Side-chain replacements in a minibinder against a VOC family protein

The target, a VOC family protein from Chloroflexota, has this sequence: MKIEHTAINVPNATETVKWYCEHLGMKIVREVGGRDQVFFIADDSGQALIEFYTNPDAPVPDYAAMHPVIFHFAFVAEDIEAERERLIAAGATADGEINNLPNGDQLAFLRDPWGVTIQLAKRTHSMLKG

The starting design, a 92-residue minibinder, has this sequence: GKLSSKEIYQKKMGSGNLELRALYVRVRREIAHASSKELKKMLKSLTPEEKRLAKRVFKLSKSGDPKDSQEAQYLSFDLAYRMNERRKRARQ

Predicted starting complex, target first:
Amino acid sequence: MKIEHTAINVPNATETVKWYCEHLGMKIVREVGGRDQVFFIADDSGQALIEFYTNPDAPVPDYAAMHPVIFHFAFVAEDIEAERERLIAAGATADGEINNLPNGDQLAFLRDPWGVTIQLAKRTHSMLKG
Amino acid sequence: GKLSSKEIYQKKMGSGNLELRALYVRVRREIAHASSKELKKMLKSLTPEEKRLAKRVFKLSKSGDPKDSQEAQYLSFDLAYRMNERRKRARQ
Repeated sequence: MKIEHTAINVPNATETVKWYCEHLGMKIVREVGGRDQVFFIADDSGQALIEFYTNPDAPVPDYAAMHPVIFHFAFVAEDIEAERERLIAAGATADGEINNLPNGDQLAFLRDPWGVTIQLAKRTHSMLKG
Repeated sequence: GKLSSKEIYQKKMGSGNLELRALYVRVRREIAHASSKELKKMLKSLTPEEKRLAKRVFKLSKSGDPKDSQEAQYLSFDLAYRMNERRKRARQ
């Protein structure tokens, strides 16, 4: 089995997707649109898809009130401090400080402009292939 | 007339106003995790109307009920909207 996508119900999928493409380098793979504003976006690999929609048939979770370990997306950052600063200038908000782990990994939580938790991660040993 | 918190949320959440959205996220997160002492500190900088909203958000945030969570989102956005409008007027 392969993970084809992860889906998330958000307050404004069109504006959310614009922000992720502009500031996180994501690309739109498919714009379904319609009542629910359905988009599929991908990272640089082209294989990890996120589906964003605004579906009025289900609640939008209270993302801003969620603890970061309940739900987040993690992204690779080469310069944690610079990327954190850049994303805050783009409308994100910091959630705590940069966490420097004993093994040399660096992690930082932020919230996107709609409250969804984003993690920036710099690993001493990448878990990604390619 | 006076718009309800839900109506303000519905009209303004998609506006593209970056400052308002960042303020909403900060307000919602901070009140959701605040102690009573931390809330009392936050109230010192608020107008009477903003204080009423913040206290209501604080109470709803401790409930655990999904309906109360939804209402807390609406009230938090209303609070952030009022704070943002007050900031804009202070800059004029």

The site is built largely from target loops, including P11–N12, V60–D62, G91–D95 and P113–W114, together with helical A64, A65 and A90 and strand residues R111 and G115. The binder lays helix 2 across this surface, flanked by M13 of helix 1, L18 of a loop, and S69 and Q73 of helix 5.

All structures and binding changes here are computed, the latter from a model's assessment of each interface, and none is measured. Each mutant is made from, and compared with, the best design so far, called the template.

1. The first mutant combines L18M and R21W. In the template, loop residue L18 rests on target A90 and G91, while R21 of helix 2 lies against target P113 and W114. Together the replacements decrease the binder's predicted affinity. The mutant has no reliably modelled position on the target, so its contacts cannot be read. A rigid indole may be hard to fit where a flexible arginine lay, but the methionine could equally be responsible.

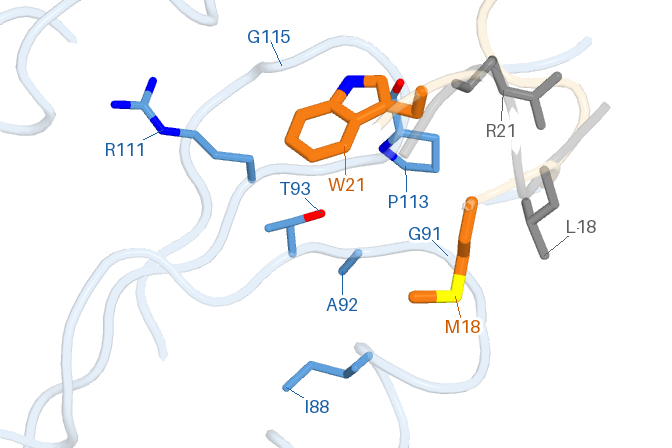
R21W and L18M are shown near target G91, T93, R111 and P113, with old side chains in gray, new ones in orange and target residues in blue. Here and below, any dashes link polar atoms that lie close in one sampled model; some don't hold up in repeat predictions, and the text doesn't count them.

2. A22G and V25I both alter helix 2, where A22 grazes target G91 and T93, and V25 sits against target R111 and G115. The predicted effect on binding is a reduction. Again the model cannot place the binder with confidence. Glycine tends to destabilize helices and isoleucine needs more room than valine, so either might contribute.

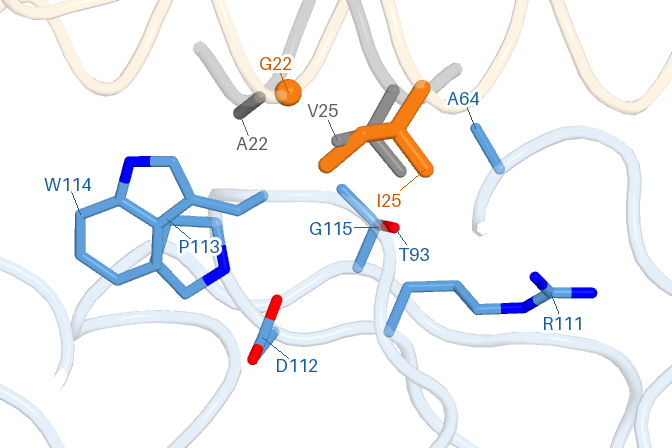
V25I and A22G are shown with target A64, T93 and R111 through G115.

3. This mutant pairs K12Y with R21N. Binder K12, in helix 1, has no persistent contact with the target, whereas R21 lies on target P113 and W114. In predicted binding, the pair is a large improvement over the template. N21 keeps touching P113 and forms a hydrogen bond to its backbone, while Y12, like the lysine, makes no lasting contact. Binder L18 leaves target G91 and meets W19 and P113. A short amide anchored to the main chain is a plausible source of the gain, although an indirect effect of the tyrosine cannot be excluded. Both replacements enter the template.

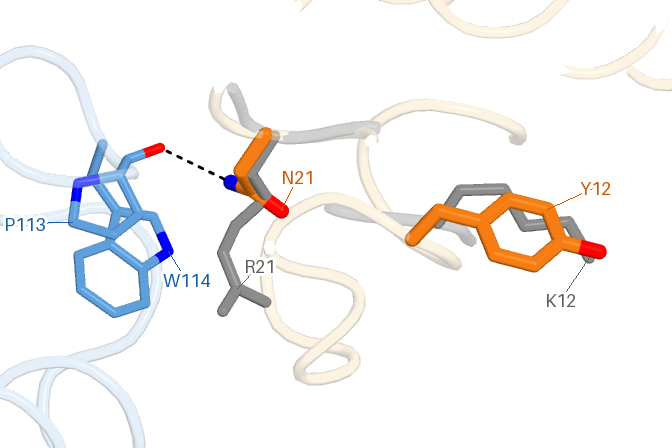
R21N and K12Y are shown with target P113 and W114.

4. A22N puts an amide in place of the binder alanine that brushes target G91 and T93. With this replacement, the target is expected to find the binder a looser partner. Yet N22 hydrogen-bonds to T93 and to the backbone of G91 and A92. Elsewhere, the backbone of binder G14 gains a bond to target N12, and binder L18 loses target W19. The new bonds may not repay the cost of stripping water from polar groups, or of placing asparagine in a helix.

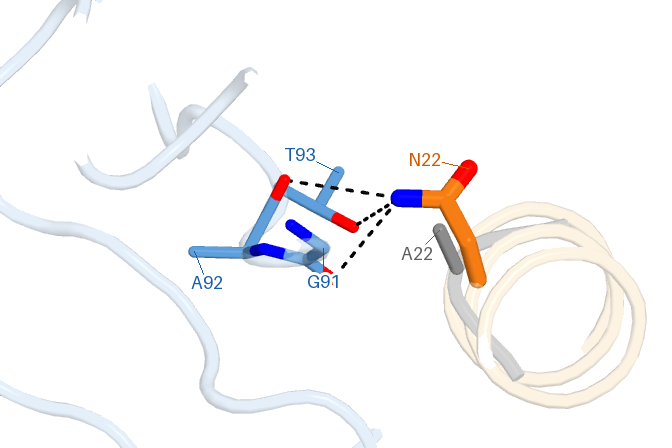
A22N is shown beside target G91, A92 and T93.

5. Q73R lengthens and charges a helix 5 side chain that rests on target D62. The replacement makes the modelled binding much worse. R73 touches D62 without forming a salt bridge, and reaches target V60, hydrogen-bonding to its backbone. Meanwhile binder M13 loses its packing on target P11 and its backbone bond to W114. The longer side chain may therefore shift the binder at the expense of helix 1.

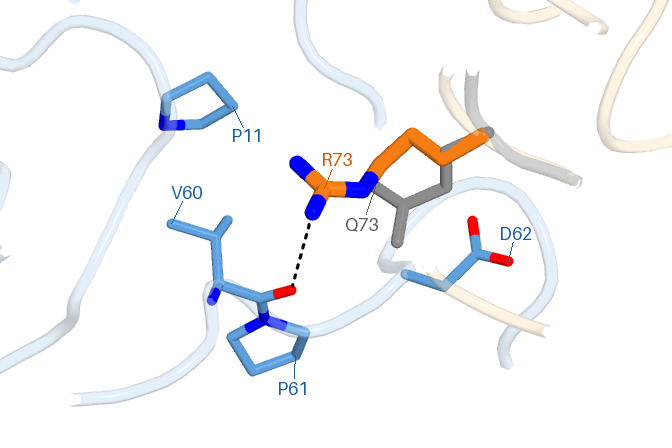
Q73R is shown with target P11, V60, P61 and D62.

6. R29Y replaces a helix 2 arginine that, in the present template, hydrogen-bonds to the backbone of target A94 and lies against D95. This change lowers the predicted affinity. Y29 gives up both interactions and rests on target R111 instead. The exchange appears unprofitable here, although the contacts alone do not establish why.

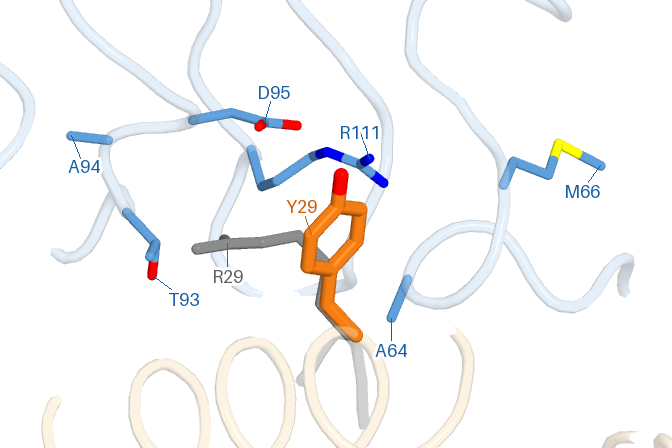
R29Y is shown with target A94, D95 and R111.

7. N21Q and S69A are made together. Binder N21 is bonded to the backbone of target P113, and S69, in helix 5, hydrogen-bonds to target D62. Judged against the template, the computed effect on binding is a large reduction. Q21 preserves the contacts with P113, but A69 has no hydroxyl and only skims D62. Binder M13 loses its backbone bond to target W114, while G14 gains one to N12. Leaving the aspartate without its serine partner is a likely cost, though the longer amide at 21 may also displace the binder.

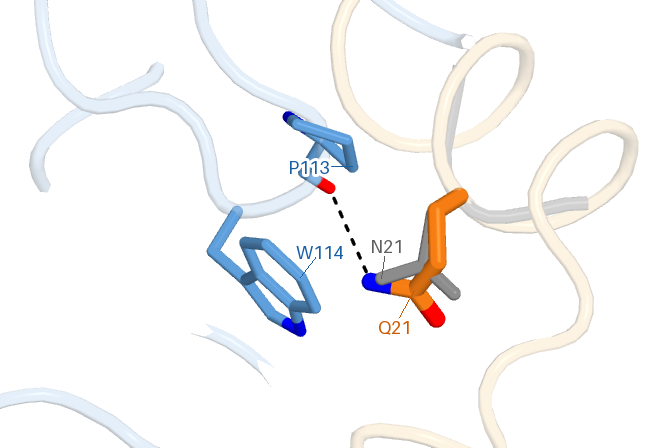
N21Q is shown with target P113 and W114.

8. R29K keeps the positive charge of the binder residue that meets target A94 and D95. In predicted binding, it is neither a clear gain nor a clear loss. K29 forms a salt bridge with D95 but lacks the bond to the A94 backbone, so one polar interaction may compensate for the other. The template retains arginine.

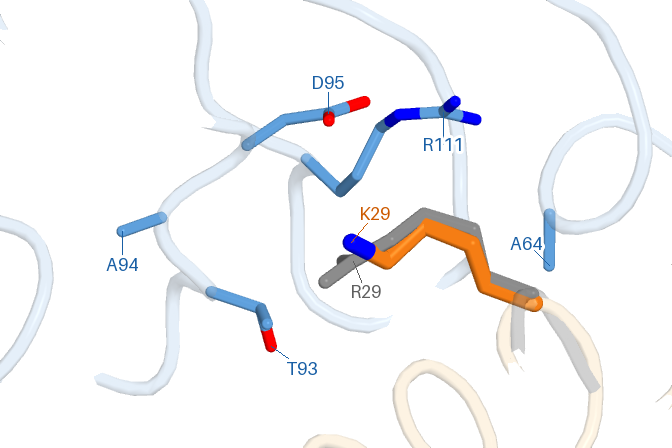
R29K is shown with target A94, D95 and R111.

9. A22P introduces a ring early in helix 2, where the alanine lightly touches target G91 and T93. The target is predicted to find this mutant a tighter partner. P22 packs against G91, and the backbone of binder G14 now bonds to target N12 and W114. Binder L18 leaves target W19 and P113 for A90. Proline is often tolerated near the start of a helix, and its rigidity may help position the preceding loop while its ring covers the target glycine. P22 joins Y12 and N21 in the template.

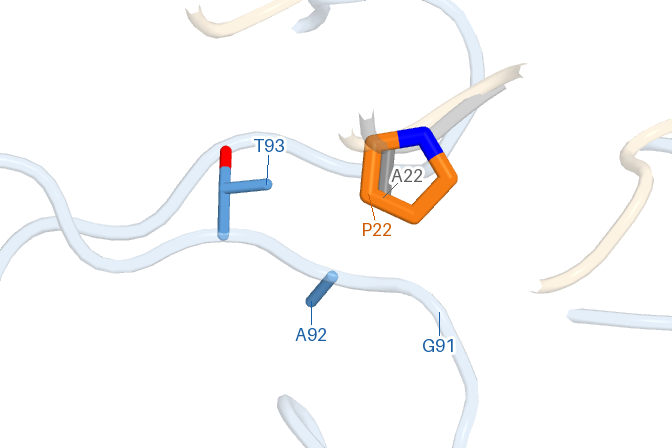
A22P is shown beside target G91, A92 and T93.

10. The next mutant carries N21Y and R28K, both in helix 2. N21 bonds to the backbone of target P113, while R28 forms a salt bridge with target D62 and lies over A64 and A65. The pair makes the binder engage the target far less well in the prediction, and no dependable arrangement of the complex emerges. Tyrosine may be too bulky for the asparagine's place, and lysine may not reproduce the broad contact of a guanidinium group. Their effects cannot be separated.

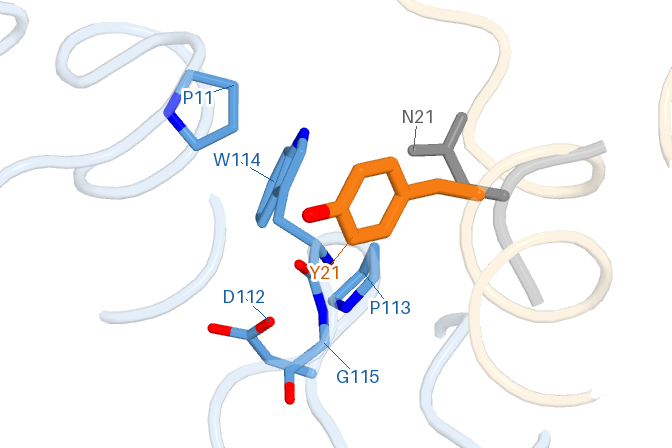
N21Y is shown near target P11 and D112 through G115, with the mutant superimposed on the template's pose.

11. R29W puts an indole in place of the binder arginine, which now has a salt bridge to target D95 as well as its bond to the A94 backbone. The replacement leaves the predicted affinity about the same. W29 abandons those partners and spreads over target A65, M66, H67, P68 and R111. Binder Y24, V25 and H33 also gain packing, on target A64, T93 and A65 respectively. The added surface contact seems to offset the lost polar interactions, and the template is unchanged.

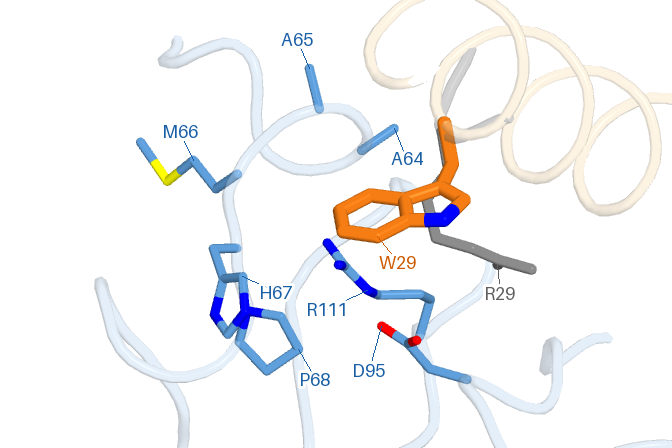
R29W is shown with target A64 through P68, D95 and R111.

12. P22L is combined with Q73R. In the template, P22 covers target G91 and Q73 rests on target D62. The predicted effect is a large reduction in binding, and the binder's placement becomes uncertain. Since Q73R alone was strongly unfavorable in mutant 5, it may be sufficient to explain this result, which says little about leucine at 22.

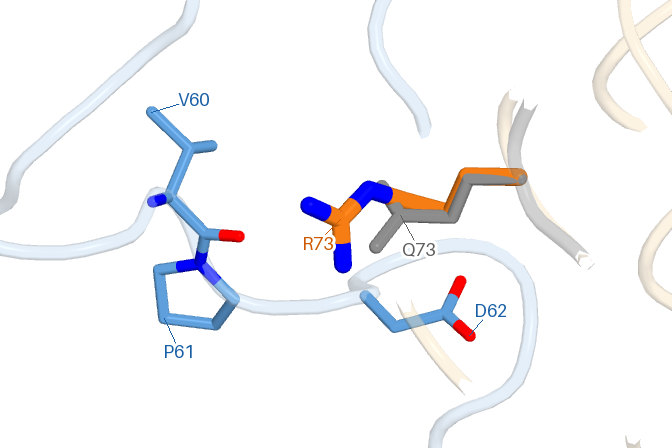
Q73R is shown near target V60, P61 and D62, with the mutant superimposed on the template's pose.

13. R29K is now made in the template containing P22, where the arginine engages target A94 and D95. Its modelled binding is essentially level with that of the template. This time K29 preserves the backbone hydrogen bond, the packing and the salt bridge, suggesting that an amino group can do the same work here. Arginine stays.

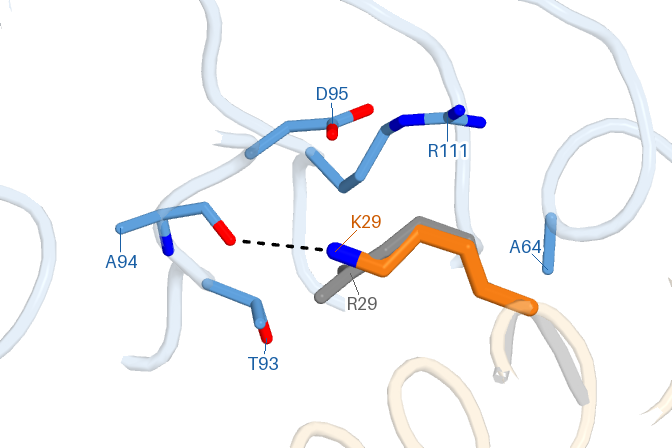
R29K is shown with target T93, A94, D95 and R111.

14. V25I is paired with S69N. Binder V25 sits on target R111 and G115, and S69 hydrogen-bonds to target D62. The resulting mutant is expected to be a looser partner for the target. I25 extends its contacts to target A64, P113 and W114, and N69 still bonds to D62. However, binder M13 loses target P11, R28 loses A65, and R29 comes close to the like charge of R111. Extra bulk at either position may wedge the surfaces out of register. Both mutants containing I25 fare worse, but neither tests it alone.

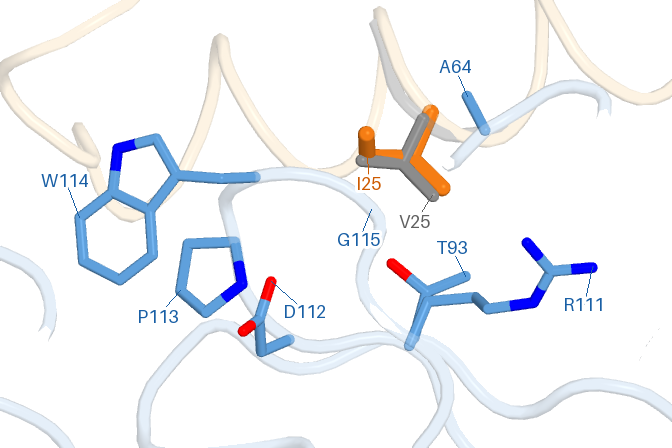
V25I is shown with target A64, T93 and R111 through G115.

15. R29H substitutes a shorter, mostly uncharged side chain for the arginine that contacts target A94 and D95. The binder is predicted to bind about as well as before, and the template stands. H29 leaves both residues and hydrogen-bonds to the backbone of target A64. Position 29 thus seems able to use several alternative partners. Neither lost charge nor an aromatic ring accounts by itself for the decline with tyrosine, which was tested in an earlier template.

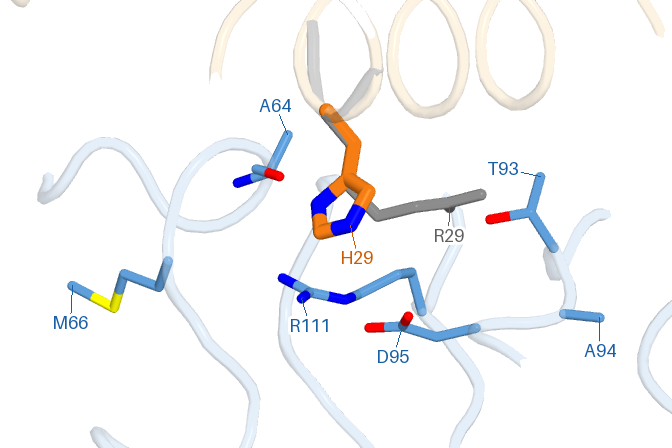
R29H is shown with target A64, M66, A94 and D95.

16. G14S is made together with P22I. The backbone of G14, in helix 1, bonds to target N12 and W114, and P22 lies on target G91. These replacements sharply decrease the predicted affinity. S14 keeps only the bond to N12, and I22 still touches G91. Binder M13 and N21 lose their bonds involving target W114 and P113, L18 moves from A90 to P113, and R29 presses against the positively charged R111. Adding a side chain at 14 or losing the ring at 22 could each disturb the fit along the P113–W114 loop.

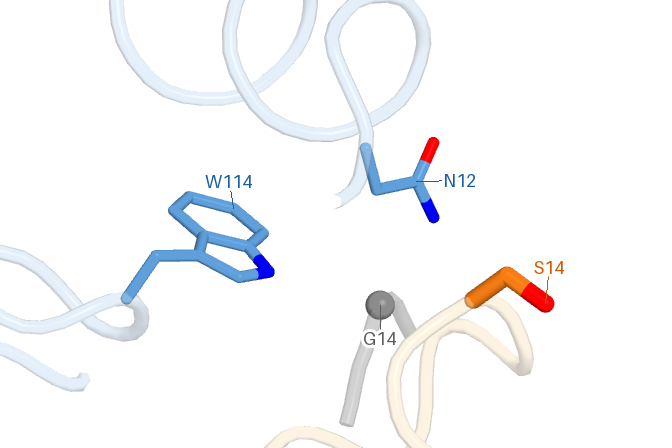
G14S is shown with target N12 and W114.

The best design overall is mutant 9, which carries K12Y, R21N and A22P. Its interface is modelled with confidence, and its predicted binding is far better than that of the starting design.

Its sequence is: GKLSSKEIYQKYMGSGNLELNPLYVRVRREIAHASSKELKKMLKSLTPEEKRLAKRVFKLSKSGDPKDSQEAQYLSFDLAYRMNERRKRARQ

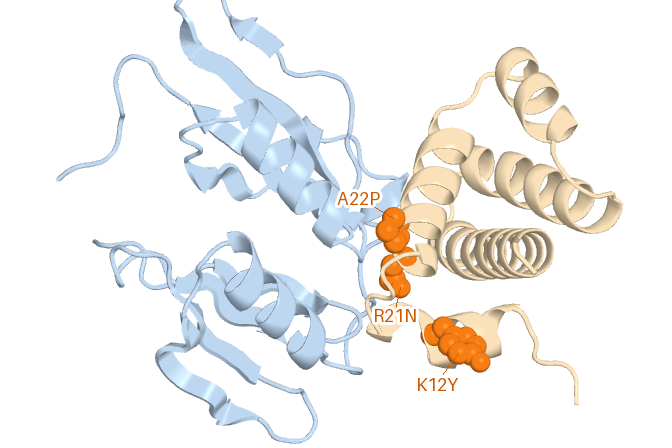
The final complex is shown with the target in pale blue, the binder in pale orange and the side chains that differ from the start as orange spheres.

For this target, the predictions favor a close fit along the loops. Binder M13 packs on target P11 and W114, and the backbones of M13 and G14 supply hydrogen bonds to W114 and N12. A short amide at 21 reaches the backbone of target P113, compact proline at 22 covers G91, L18 rests on A90, and valine at 25 fits against R111 and G115. Of these residues, only proline's benefit is shown by a single replacement, and N21 arrives together with Y12.

At target D62, the favored arrangement is a salt bridge from binder R28, a hydrogen bond from S69 and packing from Q73. Position 29 is more permissive, with arginine, lysine, histidine and tryptophan giving similar predictions.

The predictions argue against arginine at 73, asparagine at 22 and, at least in the earlier template, tyrosine at 29. Paired replacements also suggest caution with larger side chains at 14, 21 and 25, and with changes at 28 or 69. Extra contacts at one position are no assurance of better predicted binding, especially when helix 1 loses its hold on target P11 or W114.